# Design review: a minibinder for a bacterial nucleotidyl transferase domain

This site asks a binder to cover exposed leucines and aromatic rings while also accommodating acidic loops, arginines and the polar backbone of a strand. The target is a bacterial polymerase nucleotidyl transferase domain-containing protein, and an 82-residue minibinder meets it with two helices. All structures are computed, so every effect on binding is a prediction rather than a measurement.

Target sequence: MKRPDIVRRIAEVIHHIAPDAKTILYGSEARGDARHDSDIDLLILLDDSEELTPDRELELRRPLSELEAQTGVAINALVLLRHAWEQLVSPFTINVSREGIVL

Starting binder: SKLFKKIARPILDMLYEIYFALQRMLNEEKEKVEKGEGSKLKAIILKILIYIIIGIMIFFYQIQVPIQEKLEEIEEKEEEQQ

Structure prediction before any mutation:
Amino acid sequence: MKRPDIVRRIAEVIHHIAPDAKTILYGSEARGDARHDSDIDLLILLDDSEELTPDRELELRRPLSELEAQTGVAINALVLLRHAWEQLVSPFTINVSREGIVL
Amino acid sequence: SKLFKKIARPILDMLYEIYFALQRMLNEEKEKVEKGEGSKLKAIILKILIYIIIGIMIFFYQIQVPIQEKLEEIEEKEEEQQ
Repeated sequence: MKRPDIVRRIAEVIHHIAPDAKTILYGSEARGDARHDSDIDLLILLDDSEELTPDRELELRRPLSELEAQTGVAINALVLLRHAWEQLVSPFTINVSREGIVL
Repeated sequence: SKLFKKIARPILDMLYEIYFALQRMLNEEKEKVEKGEGSKLKAIILKILIYIIIGIMIFFYQIQVPIQEKLEEIEEKEEEQQ
């Protein structure tokens, strides 16, 4: 991890909004080969007790967009329900499970 | 990241809109089935479509990472040559 301060701020924001969510950092930052202008790639898995609604997705996306503006670092987030992610198996889901860092 | 926001982000947003519409339709059909007015087959089809959309969202999201990394490499080389 090359930029732990930004990642910590992201984790704090998501934990405040969705404390039961499982957030996984992946991509170049998780591998440790990020550049200063590399995107931060996130997977936000909402607990199965929640619904994924337009309002809920926006609640997570808006403060991450604010962090993008403050830091100049692009933050790409995909928000899903945890069970939907776990039922899909692909090369991508395997790579995220192997190389991802749970925040 | 500018390419992601310009091309990939609107497509992901459209996929979310499709997902939310299908979820609304499924919830409405479930209510109709509880009242004896709905179709269990339609509800099953809607569930299948929802999982197809989720799969497409995951696929689309996964391909943007290698594209962004390639663009970053190209930009870095151009800066070094200037």

Each variant is built on and compared with the reference, the best design so far.

## 1. Gln64 to Arg

The Gln64 to Arg swap is classed as enhancing predicted affinity, and it becomes the reference. Glutamine hydrogen-bonds to target Asp41 and Asn76; arginine gives up Asp41 but both bonds to and lies against Asn76. A positive charge plausibly suits this acidic neighborhood.

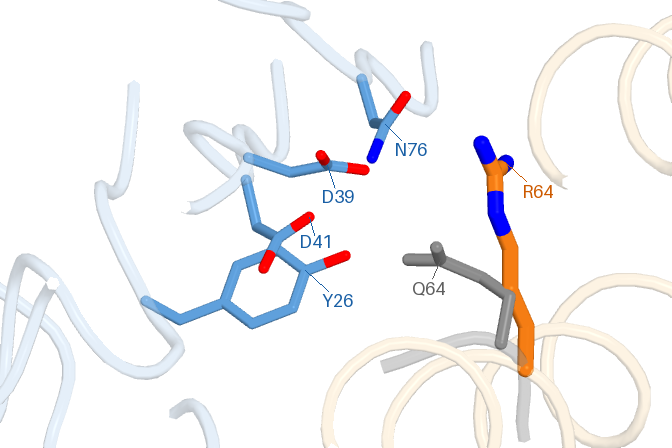
Gln64 to Arg near target Asp39, Asp41 and Asn76, with the old side chain gray, the new one orange and target residues blue. The close-ups each come from a single predicted structure, whose polar contacts are dashed; the description keeps to bonds found in a majority of the models.

## 2. Glu69 to Tyr

Put simply, Glu69 to Tyr is predicted to make the binder stick far less tightly. Glutamate forms a salt bridge with target Arg31, which a neutral ring cannot replace. That is the likely cost, although the variant cannot be placed reliably on the target.

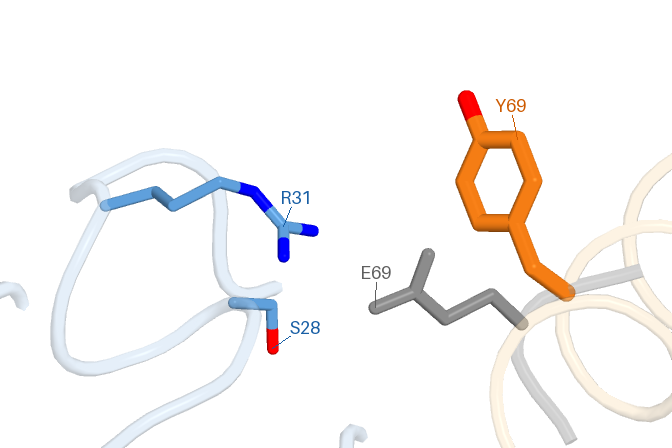
Glu69 to Tyr beside target Ser28 and Arg31.

## 3. Arg9 to Ala, Tyr16 to Phe

With Arg9 to Ala and Tyr16 to Phe applied, predicted binding is greatly reduced. The swaps remove the charge that pairs with target Glu68 and the hydroxyl available to the backbone of target Val79. Either loss could matter, and no dependable bound structure emerges.

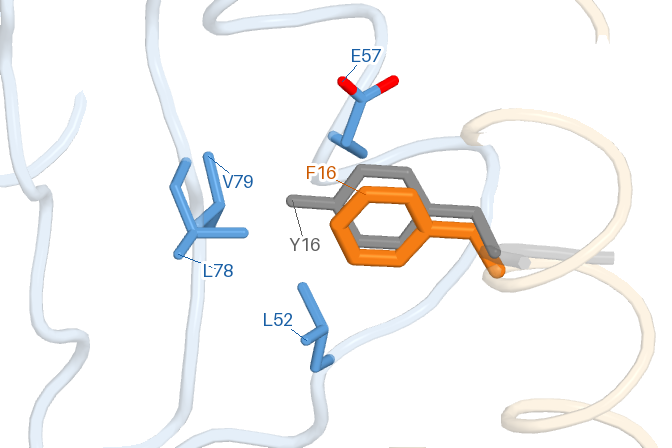
Tyr16 to Phe near target Glu57, Leu78 and Val79.

## 4. Phe20 to Trp, Ile58 to Lys

What Phe20 to Trp with Ile58 to Lys does to modelled binding is reduce it sharply. In the reference, Phe20 covers target Leu52, Thr53 and Pro54, while Ile58 nestles against target Trp85, Leu88 and Phe92. A bulkier ring or a buried charge could be responsible, but the variant's placement is uncertain.

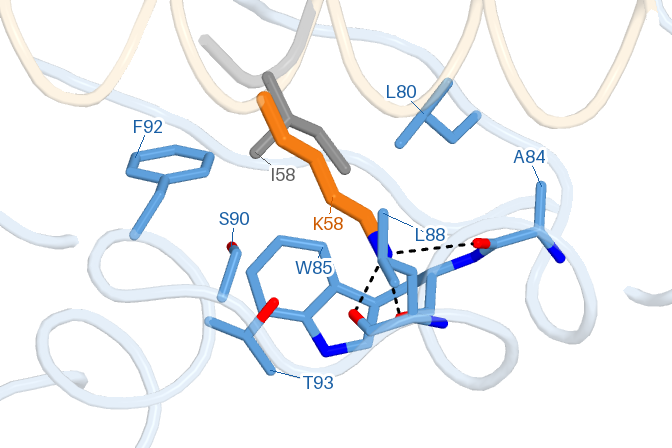
Ile58 to Lys among target Trp85, Leu88 and Phe92.

## 5. Ile58 to Met

Ile58 to Met is expected to leave the complex about as stable, so the reference stands. Methionine touches the same target residues as isoleucine: Trp85, Leu88, Phe92 and Thr93. This patch seems to accept more than one nonpolar shape.

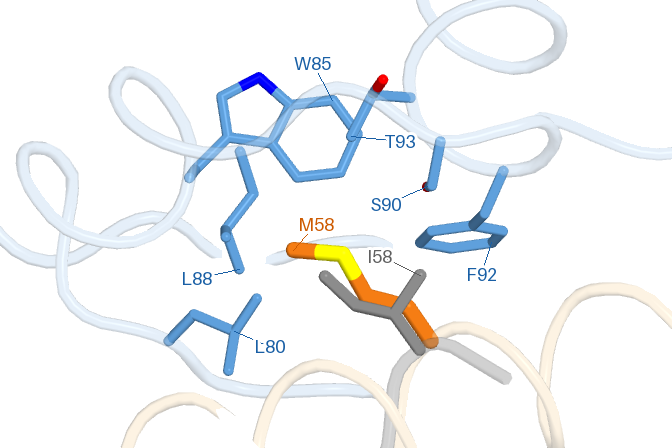
Ile58 to Met among target Trp85, Leu88, Phe92 and Thr93.

## 6. Lys5 to Arg, Tyr61 to Glu

Lys5 to Arg with Tyr61 to Glu is classed as greatly enhancing predicted affinity, and both swaps carry forward. Binder position 61 keeps target Phe92 but trades packing against Leu78 for a hydrogen bond to Tyr26. Arg5 pairs with target Asp39, leaving the lysine's former partners, target Glu68, Ile75 and Asn76, to binder Arg9. Better polar pairing may explain the gain, though neither swap is isolated.

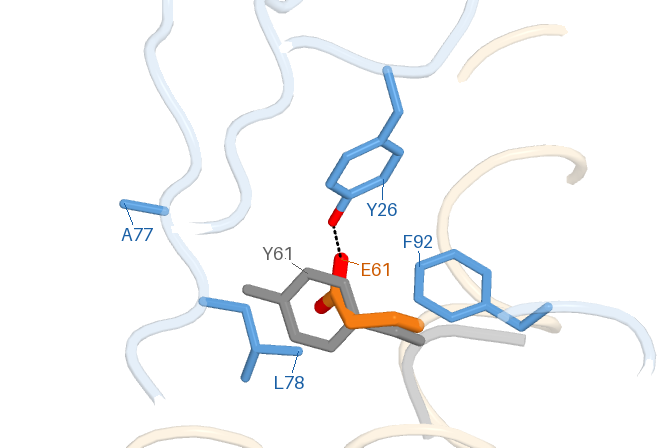
Tyr61 to Glu near target Tyr26, Leu78 and Phe92.

## 7. Ile58 to Leu, Ile67 to Val

With Ile58 to Leu and Ile67 to Val applied, computed binding is enhanced, and this variant becomes the reference. Leu58 retains target Trp85, Leu88 and Phe92 but drops Thr93, while position 67 has no lasting target contact before or after. Binder Leu12 and Tyr16 now reach target Leu78, and binder Gln62 bonds to target Asn95, suggesting that the helices seat better.

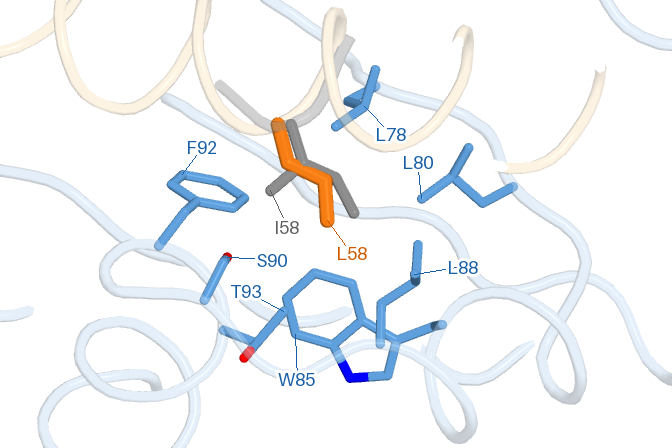
Ile58 to Leu among target Trp85, Leu88 and Phe92.

## 8. Gln62 to Asn, Arg64 to Gly

In short, Gln62 to Asn with Arg64 to Gly makes the modelled binder hold far less tightly. The shorter amide loses target Pro91, Phe92 and Asn95 and only grazes Tyr26 and Asp41. Glycine forfeits the salt bridges that Arg64 makes in this reference with target Asp39 and Asp41. The binder shifts, perhaps because both anchors go together.

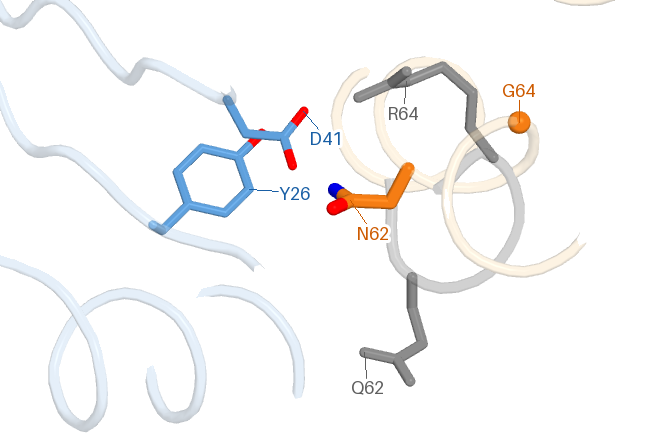
Gln62 to Asn and Arg64 to Gly near target Tyr26 and Asp41, with the old binder overlaid on the new pose.

## 9. Asp13 to Arg, Leu58 to Met

What Asp13 to Arg with Leu58 to Met does to predicted binding is essentially nothing, and neither is kept. Position 13, previously without a steady partner, gains a salt bridge to target Glu57, possibly offset by the like charge of target Arg61. Met58 preserves leucine's contacts and adds target Thr93.

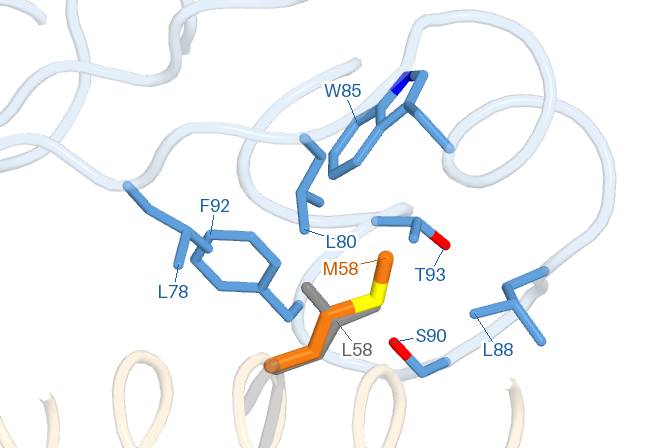
Leu58 to Met among target Trp85, Leu88, Phe92 and Thr93.

## 10. Glu61 to Leu, Gln68 to Asn

Glu61 to Leu with Gln68 to Asn is expected to weaken the complex greatly. Leu61 gains packing against target Leu78 but loses the hydrogen bond to target Tyr26. Asn68 hydrogen-bonds to target Asp39, where glutamine simply rested. The lost Tyr26 bond looks the likelier cause, though the swaps are not separated.

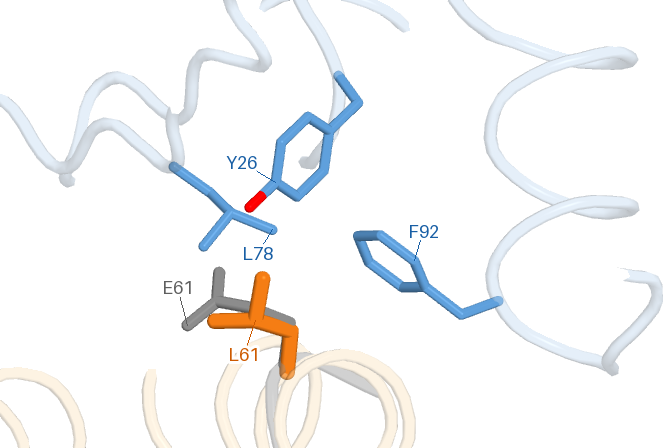
Glu61 to Leu near target Tyr26, Leu78 and Phe92.

## 11. Phe20 to Glu, Leu58 to Asp

Phe20 to Glu with Leu58 to Asp is classed as greatly reducing predicted affinity. Glu20 keeps only target Pro54 from the ring's packing and brings a like charge near target Glu57. Asp58 bonds to target Ser90 but loses Trp85. Both carboxylates probably pay to shed water against largely nonpolar surfaces.

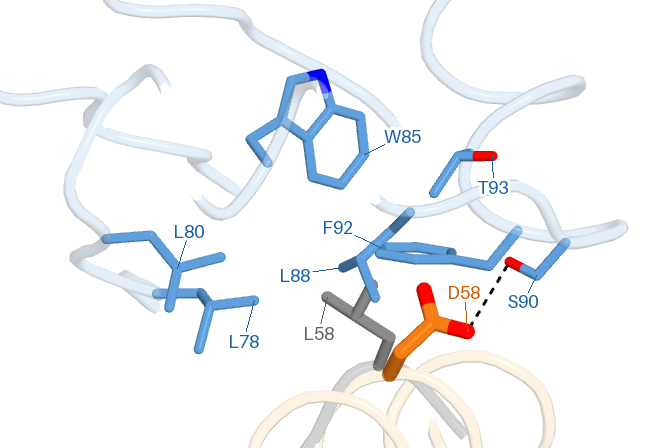
Leu58 to Asp among target Trp85, Leu88, Ser90 and Phe92.

## 12. Phe20 to Val, Glu72 to Asp

Put simply, Phe20 to Val with Glu72 to Asp loosens the binder's predicted grip. Valine still meets target Leu52, Thr53 and Pro54 but no longer reaches Glu57. Asp72, like glutamate, leaves a negative charge near target Asp39. The shorter reach at position 20 may contribute.

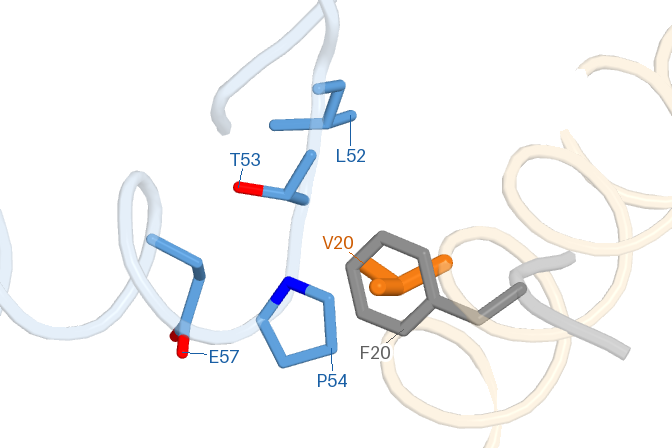
Phe20 to Val beside target Leu52, Thr53, Pro54 and Glu57.

## 13. Glu61 to Ile, Gln62 to Leu

With Glu61 to Ile and Gln62 to Leu applied, modelled binding falls steeply. Ile61 touches target Tyr26 but cannot hydrogen-bond to it. Leu62 stays against target Phe92, losing Pro91 and the bonds to Asn95 and the Phe92 backbone. Nonpolar bulk seems a poor substitute for this polar pair.

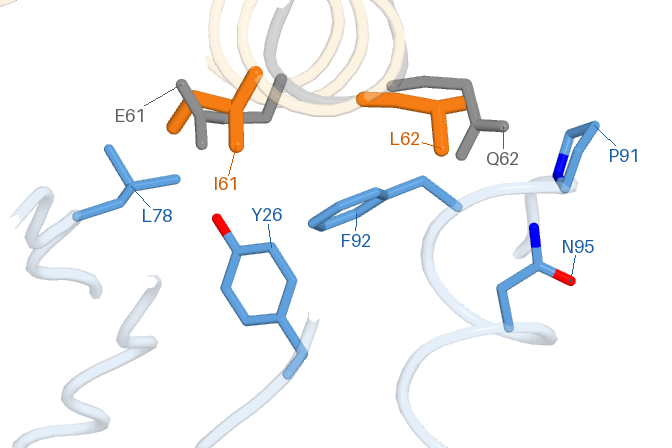
Glu61 to Ile and Gln62 to Leu near target Tyr26, Pro91, Phe92 and Asn95.

## 14. Tyr16 to Gln, Glu72 to Leu

What Tyr16 to Gln with Glu72 to Leu does to computed binding is next to nothing, so the reference stays. Gln16 preserves tyrosine's hydrogen bond to the backbone of target Val79, suggesting that the bond matters more than the ring. Leu72 exchanges a like charge near target Asp39 for packing against target Asp37 and Ser38, which could mask a cost.

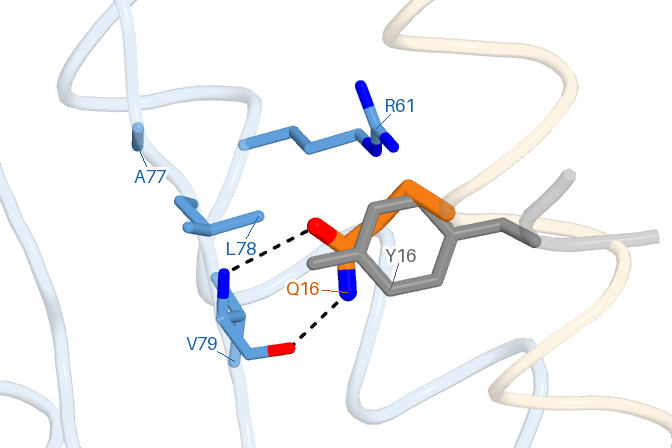
Tyr16 to Gln near target Leu78 and Val79.

## 15. Phe20 to Met, Leu58 to Ile

Phe20 to Met with Leu58 to Ile is expected to make the complex much weaker. Met20 loses the ring's contact with target Glu57. Ile58 keeps leucine's partners and regains target Thr93, but binder Gln62 loses target Asn95, partly undoing variant 7. These modest changes do not fully explain so large a drop.

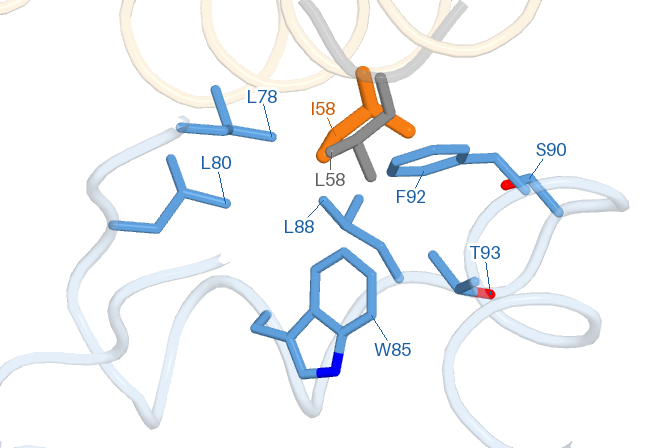
Leu58 to Ile among target Trp85, Leu88, Phe92 and Thr93.

## 16. Phe20 to His, Leu58 to Ala

Phe20 to His with Leu58 to Ala is classed as neutral for predicted affinity and is not adopted. Histidine retains most of the ring's packing and adds hydrogen bonds to target Glu57 and the Leu52 backbone. Alanine keeps only target Phe92, so a gain at one position may balance a loss at the other.

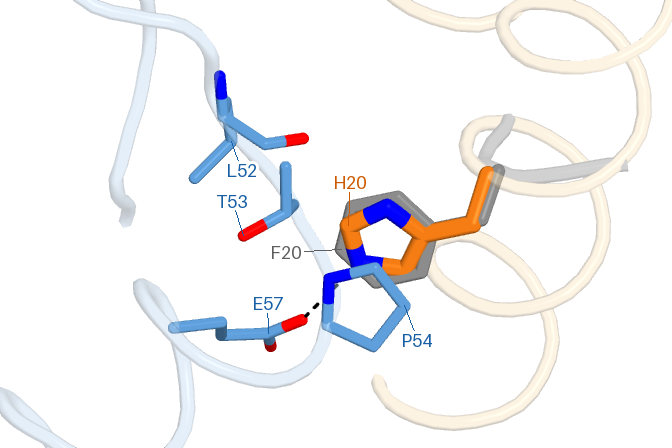
Phe20 to His beside target Leu52, Thr53, Pro54 and Glu57.

## 17. Gln62 to Glu

In short, Gln62 to Glu is predicted to leave the binder sticking much as before, and the reference stands. Glutamate still lies against target Pro91 and Phe92 but lacks glutamine's hydrogen bonds. Those bonds therefore appear dispensable when the packing survives.

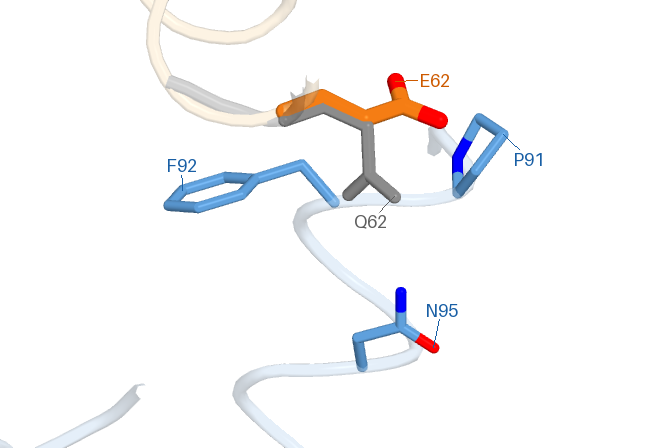
Gln62 to Glu near target Pro91, Phe92 and Asn95.

## 18. Tyr16 to Trp, Tyr51 to Leu

With Tyr16 to Trp and Tyr51 to Leu applied, predicted binding is greatly reduced. Trp16 touches target Leu52 and Val79 but loses the Val79 backbone bond. Leu51 merely brushes target Gln87, where tyrosine covered Ala84, Gln87 and Leu88. Either loss could account for the result.

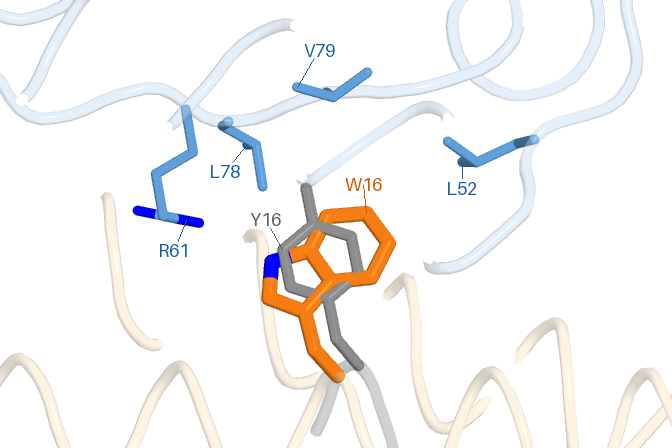
Tyr16 to Trp near target Leu52, Leu78 and Val79.

## The best design and what the target wants

Variant 7 is the best overall, carrying Lys5 to Arg, Ile58 to Leu, Tyr61 to Glu, Gln64 to Arg and Ile67 to Val. Its interface is confidently modelled, and its predicted binding is far better than the starting design's.

Final binder: SKLFRKIARPILDMLYEIYFALQRMLNEEKEKVEKGEGSKLKAIILKILIYIIIGIMLFFEQIRVPVQEKLEEIEEKEEEQQ

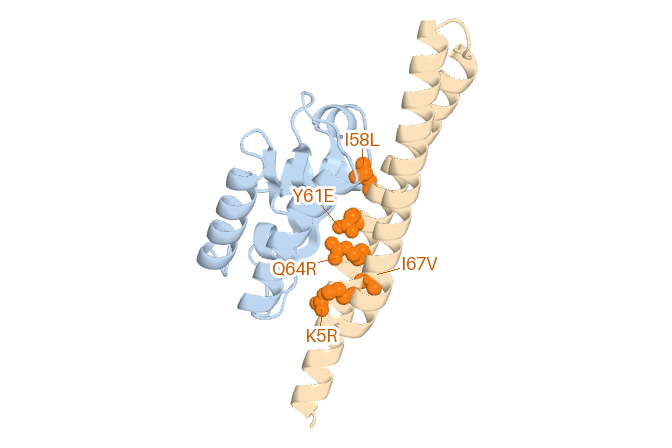
The final complex, with the target pale blue, the binder pale orange and side chains that differ from the start as orange spheres.

On the binder's first helix, the predictions favor arginines at 5 and 9, facing target Asp39 and Glu68. They also favor tyrosine or glutamine at 16, bonding to the target Val79 backbone, and phenylalanine or histidine at 20, spanning target Leu52 to Glu57.

On the second helix, they favor Tyr51 and a nonpolar residue at 58, preferably leucine, against the patch around target Leu88. Polar partners follow: Glu61 for target Tyr26, glutamine or glutamate at 62 for target Pro91 and Phe92, Arg64 for target Asp39 and Asp41, and Glu69 for target Arg31.

The predictions disfavor charge at 58, acidic or aliphatic residues at 20, aliphatic residues at 61, and losing the backbone bond at 16 or the salt bridge at 69. The preferences at 64 and 69 rest on single swaps, while most others come from paired swaps and are less certain.